Scientist: The starting design is a 70-residue minibinder against nitrogen regulatory protein P-II from Hyphomicrobiales.

Target: MKLVVGIIKPFRLNAVHNALHSLGVPGVTVYEAKGHGHQKGHSDIYGSVEYVAEFIPKLRIEVVVPDDMAPFAVQAIMGGARTGQSGDGKIYVQSLDEFIKIRTGEIGRAAL

Binder: HVLTREEKYRILVRFTKEQGLYDDFIEILRKATREQADQLIDFFIEALEHYRETGDLKGFVLAIKVAKRQ

Modelled complex:
Amino acid sequence: MKLVVGIIKPFRLNAVHNALHSLGVPGVTVYEAKGHGHQKGHSDIYGSVEYVAEFIPKLRIEVVVPDDMAPFAVQAIMGGARTGQSGDGKIYVQSLDEFIKIRTGEIGRAAL
Amino acid sequence: HVLTREEKYRILVRFTKEQGLYDDFIEILRKATREQADQLIDFFIEALEHYRETGDLKGFVLAIKVAKRQ
Repeated sequence: MKLVVGIIKPFRLNAVHNALHSLGVPGVTVYEAKGHGHQKGHSDIYGSVEYVAEFIPKLRIEVVVPDDMAPFAVQAIMGGARTGQSGDGKIYVQSLDEFIKIRTGEIGRAAL
Repeated sequence: HVLTREEKYRILVRFTKEQGLYDDFIEILRKATREQADQLIDFFIEALEHYRETGDLKGFVLAIKVAKRQ
């Protein structure tokens, strides 16, 4: 099982959700987040480039998928969240040692 | 035509008043540094453009809510 995480612009949530739904991915967890990053700033008189802190609102989205579905989930998040502008965010994928449904005790794929 | 900072601000003021989000929008900008306010204006213009292209008003409202809680 893989945990696929997207850090996205809040106004892209519906696009991402729709893309994941079309893929048949069950359940999406959403958290409010504030991203801290640096973007390319002004060049100084010596040609150095300064980076400026970025304080733009973000959402953290999480989906759990089977290993073979992770590449498709990544592409769905990418397509839904990408604007081509600064601050589009990041995606990361983590392996899960175990995934358990609380109500039933089902483990792994059956816990989806 | 490339929008000026002032034009972007005026567009957002009009839109947020129409949607009942003006007070939230102003509070967000008042708490920001000058540099953060510039970034937020561009962010909200992008959210508004997304709404104009897709009809997704909820996306804009969510952008306001997330920014307000920070």

How does it sit?

Colleague: Its third and fourth helices cover a hydrophobic patch formed by the target's Pro10, Phe11, Ile56 and Pro57, with binder Phe43 in the middle and polar contacts around the rim. All structures and outcomes here are computed, so experiments might disagree.

Scientist: Binder Phe43 touches that whole patch, while His50 hydrogen-bonds to the target's Arg12 and Phe11 backbone. Is Phe43Tyr/His50Tyr a better, worse or equivalent binder?

Colleague: A better one, as predicted, and it becomes the working design. Both tyrosines keep the old packing, position 50 loses its hydrogen bonds, and binder Ala63 now meets target Phe11. Improved packing may explain it, though neither swap can be credited alone.

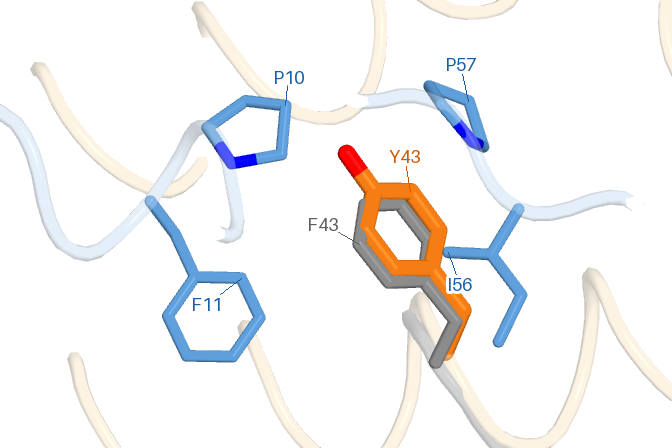
Phe43Tyr, old side chain gray and new orange, with target Pro10, Phe11, Ile56 and Pro57 in blue. The close-ups each come from a single predicted structure, whose polar contacts are dashed; the text counts only contacts that most of the models share.

Scientist: Binder Lys65, on helix 4, has no lasting target contact. Is binding worse or better with Lys65Glu?

Colleague: Predicted to be better, so the swap stays. The glutamate finds no steady partner either, so contacts don't explain the gain.

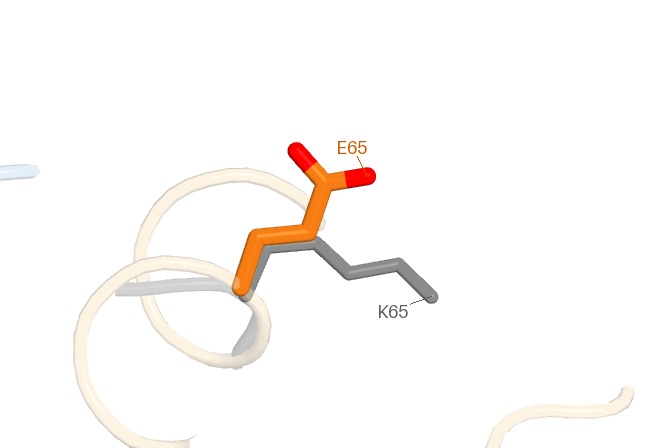
Lys65Glu, with no target residue near enough to draw.

Scientist: Binder Ala47 rests on target Phe11, and Val66 on target Pro10, Glu32 and Pro57. Would Ala47Val/Val66Tyr mature affinity?

Colleague: No, it sharply erodes predicted affinity. Both keep their partners and Tyr66 adds target Leu59, but binder Tyr43 loses target Pro10. The extra bulk may shift helix 3.

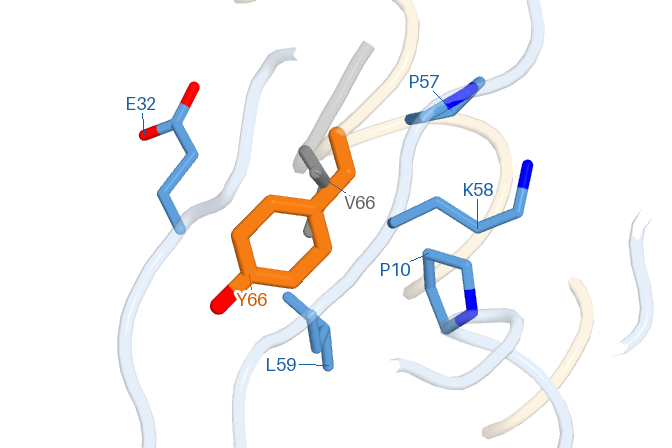
Val66Tyr among target Pro10, Glu32, Pro57, Lys58 and Leu59.

Scientist: Binder Leu40 touches target Pro57, loop residue Asp56 hydrogen-bonds to target Asn14, and Phe60 has no steady partner. What is expected of Leu40Val/Asp56Thr/Phe60Tyr?

Colleague: Binding is expected to be greatly impaired. Val40 touches target Phe55 instead, while Thr56 and Tyr60 make no lasting contact. Losing both earlier footholds probably contributes.

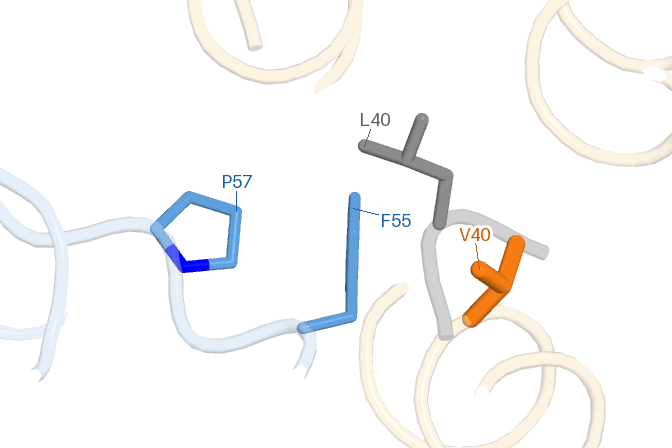
Leu40Val beside target Phe55 and Pro57.

Scientist: Binder Tyr43 covers the patch, and Glu46 makes a salt bridge to target Lys9 and a hydrogen bond to target Thr83. How does Tyr43Leu/Glu46Asp stack up against the working design?

Colleague: Far behind in predicted binding. Leu43 loses target Pro10 and Ile56, and Asp46 keeps the salt bridge but not the hydrogen bond. Both side chains may be too short.

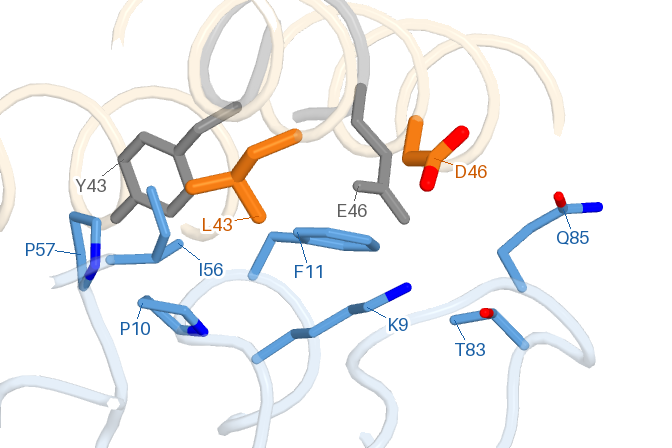
Tyr43Leu/Glu46Asp with target Lys9, Pro10, Phe11, Ile56, Pro57 and Thr83.

Scientist: What happens to binding with Tyr43Gln/Glu46Ile/Gly59Met, which changes those same two residues and a glycine grazing target Phe11?

Colleague: It is predicted to fall steeply. No reliable bound arrangement emerges, so new contacts are unknown, though removing both the ring and the salt bridge is a plausible cause.

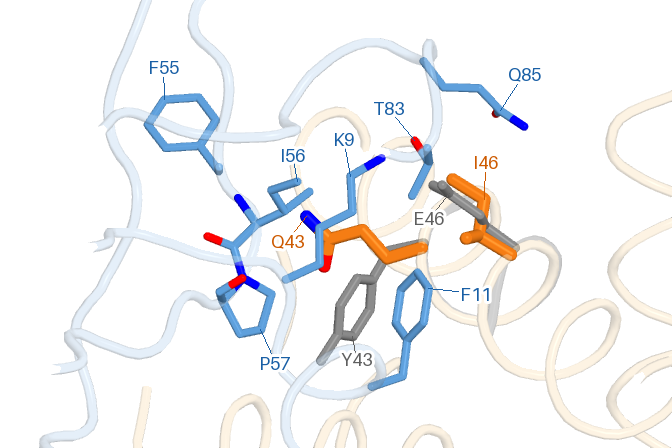
Tyr43Gln/Glu46Ile laid onto the earlier design's pose, near target Lys9, Phe11, Pro57 and Thr83.

Scientist: Binder Ala47 and Tyr50 both touch target Phe11, and the terminal Gln70 lies against target Lys34 and Pro57. Is Ala47Gly/Tyr50Phe/Gln70Arg better, worse or equivalent?

Colleague: A much worse binder by prediction, with no trustworthy placement. Glycine could weaken the helix and remove packing, but the swaps can't be separated.

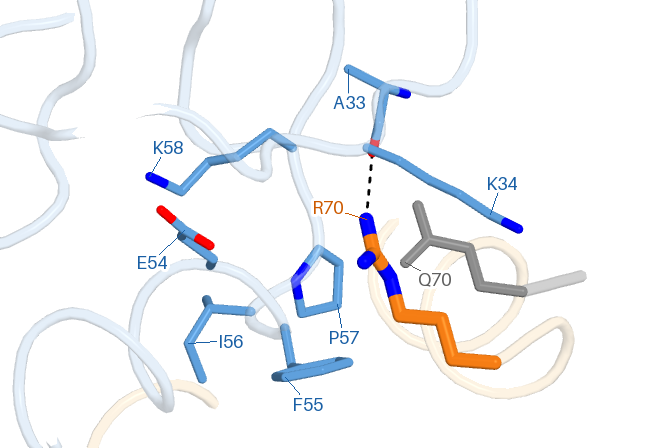
Gln70Arg near target Ala33, Lys34, Glu54 and Pro57.

Scientist: Binder Leu62 sits on target Pro10 and Leu13, Ala63 on target Phe11, and Gln70 as before. Is binding worse or better with Leu62Glu/Ala63Glu/Gln70Leu?

Colleague: Far worse, as modelled. Glu63 hydrogen-bonds to the target's Phe11 backbone and Leu70 adds packing, but Glu62 lies near target Glu32. That repulsion, and burying charges on a hydrophobic surface, probably outweigh the additions.

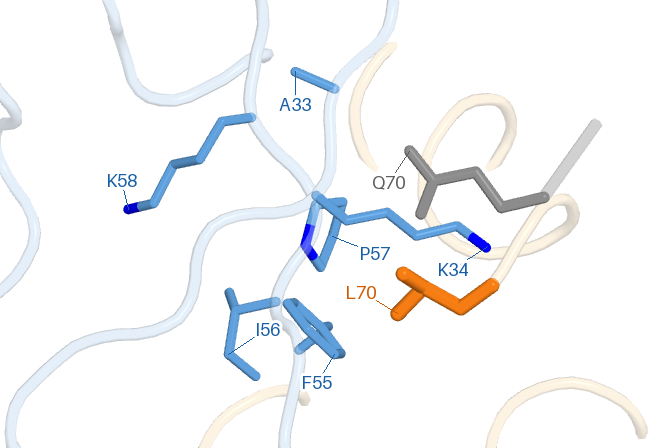
Gln70Leu against target Lys34, Phe55, Ile56 and Pro57.

Scientist: Would Tyr43Trp alone, in the middle of the patch, count as affinity-maturing?

Colleague: No, predicted affinity erodes badly. Tryptophan touches the same residues, but binder Leu40 loses target Pro57 and binder Ala63 loses target Phe11. The larger ring seems to lift other contacts away.

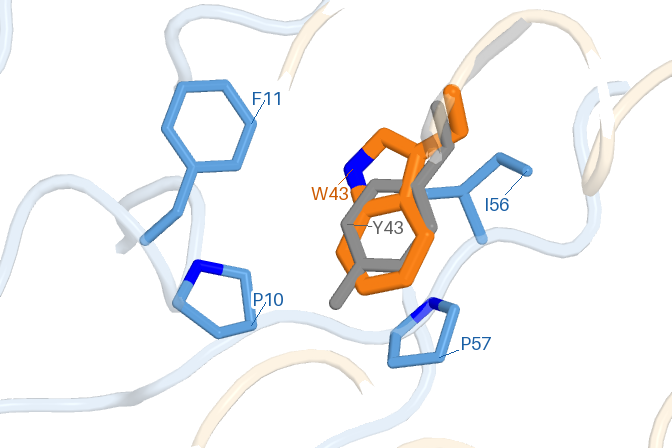
Tyr43Trp with target Pro10, Phe11, Ile56 and Pro57.

Scientist: Binder Glu35 skims the target's Val52, Ala53 and Phe55, Glu46 pairs with target Lys9, and Phe60 lacks a partner. What is the outlook for Glu35Asp/Glu46Asp/Phe60Asn?

Colleague: Severely impaired binding is expected, and the placement is uncertain. Shortening Glu46 may contribute, or losing Phe60 may disturb the binder's fold.

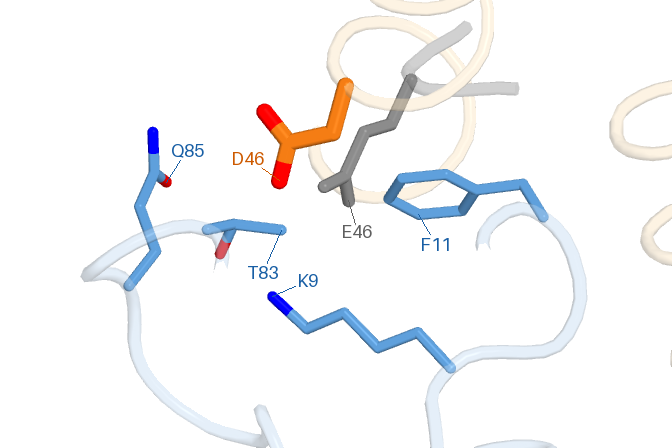
Glu46Asp near target Lys9, Phe11, Thr83 and Gln85.

Scientist: How does Glu35Met compare, changing only that lightly touching residue?

Colleague: Far behind the working design in the predictions. Methionine just brushes target Val52, while binder Gln39 and Asp56 lose hydrogen bonds to target Ala53 and Asn14, respectively. Its own contacts don't explain so large a drop.

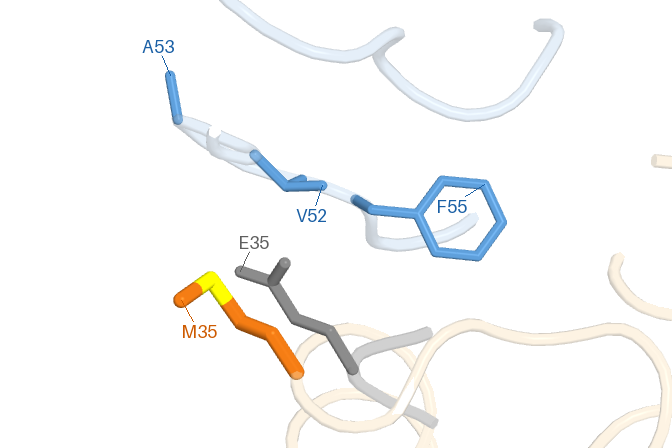
Glu35Met beside target Val52, Ala53 and Phe55.

Scientist: Binder Tyr50 lies on target Phe11 and Arg12, and Leu62 on target Pro10 and Leu13. What happens with Tyr50Leu/Leu62Asn?

Colleague: Predicted binding goes far down, leaving no dependable complex. Removing a ring and making a hydrophobic contact polar probably weakens the grip of both helices.

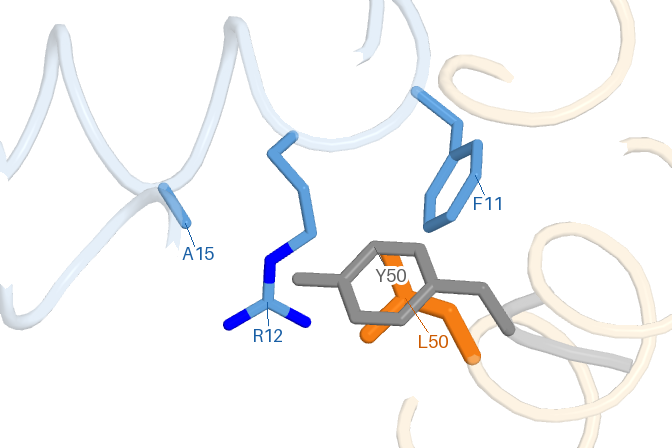
Tyr50Leu near target Phe11, Arg12 and Ala15.

Scientist: Binder Asp38, on helix 3, makes no lasting contact. Is Asp38Glu better, worse or equivalent?

Colleague: About equivalent by prediction, so the working design stands. Glutamate keeps the charge and also lacks a partner, which may be why.

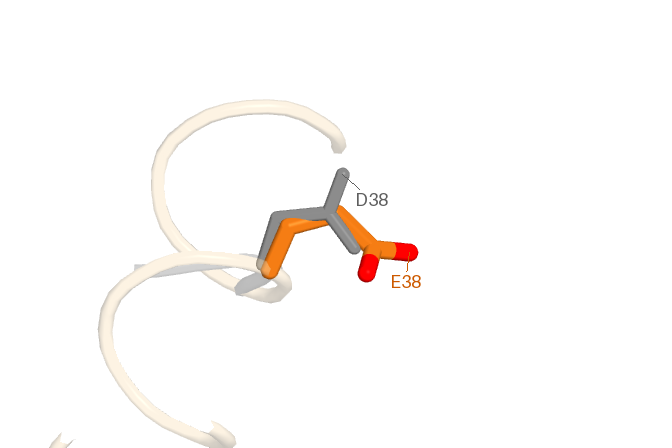
Asp38Glu, with no target residue close enough to show.

Scientist: Binder Lys58 grazes target Asn14, and Leu62 still meets target Pro10 and Leu13. Is binding worse or better with Lys58Ala/Leu62Val?

Colleague: Worse, as computed. Both keep those contacts, but binder Tyr43 loses target Phe11. The smaller valine may change how the binder settles.

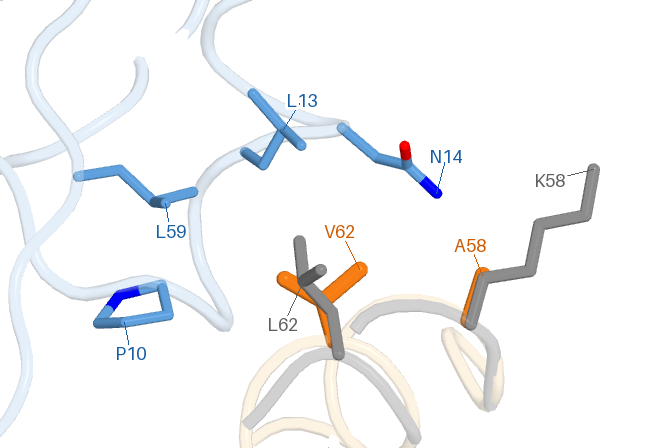
Lys58Ala/Leu62Val with target Pro10, Leu13, Asn14 and Leu59.

Scientist: Would Thr33Asn/Asp38Glu/Lys58Glu mature affinity? Binder Thr33, in a loop, and Asp38 have no steady partners, and Lys58 only skims target Asn14.

Colleague: Yes, predicted affinity improves, and this step is carried forward. Glu58 hydrogen-bonds to target Asn14, while the other two remain unpartnered. That bond is a plausible cause, since Asp38Glu alone changes little, but Thr33Asn may contribute.

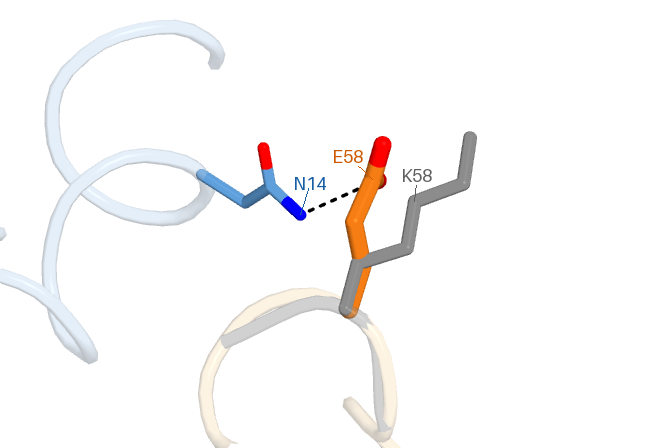
Lys58Glu beside target Asn14.

Scientist: Binder Gln39 hydrogen-bonds to the target backbone at Ala53 and Phe55, Glu46 holds target Lys9 and Thr83, and Gly59 brushes target Phe11 and Asn14. What is expected of Gln39His/Glu46Asn/Gly59Leu?

Colleague: Heavily impaired binding is predicted, with no convincing bound position. Lost polar anchors or crowding at position 59 could be responsible.

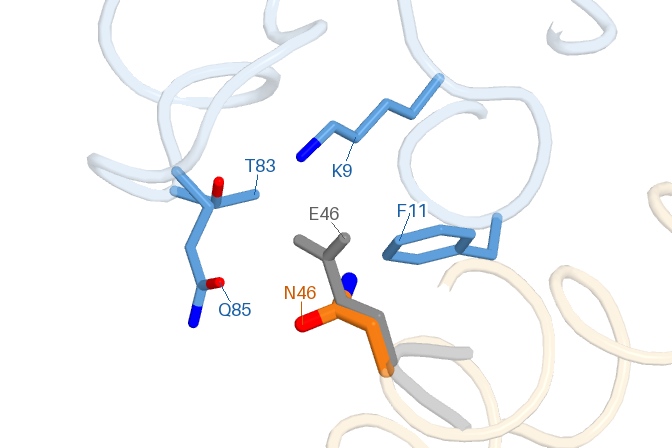
Glu46Asn laid onto the earlier design's pose, near target Lys9, Phe11, Thr83 and Gln85.

Scientist: Which design comes out best?

Colleague: The one carrying Thr33Asn/Asp38Glu/Phe43Tyr/His50Tyr/Lys58Glu/Lys65Glu. It has a confidently modelled interface and is predicted to bind far better than the start.

Its sequence: HVLTREEKYRILVRFTKEQGLYDDFIEILRKANREQAEQLIDYFIEALEYYRETGDLEGFVLAIEVAKRQ

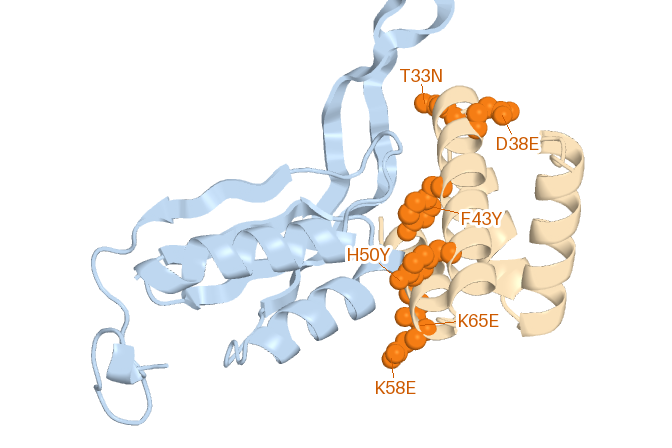
The final complex, target pale blue and binder pale orange, with side chains that differ from the start as orange spheres.

Scientist: So what does this target want from a binder?

Colleague: The predictions favor closely fitted cover for its hydrophobic patch: tyrosines at binder positions 43 and 50, leucines at 40 and 62, valine at 66, and small residues at 47, 59 and 63. Around that, they favor binder Gln39 against the target's strand backbone, Glu46 reaching target Lys9 and Thr83, and Asp56 and Glu58 bonding to target Asn14. Glutamate at 65 helps without direct contact.

They disfavor tryptophan at 43 and methionine at 35. Less certainly, because those swaps come in groups, they argue against shortening Glu46, enlarging the small residues, or putting polar side chains at 62.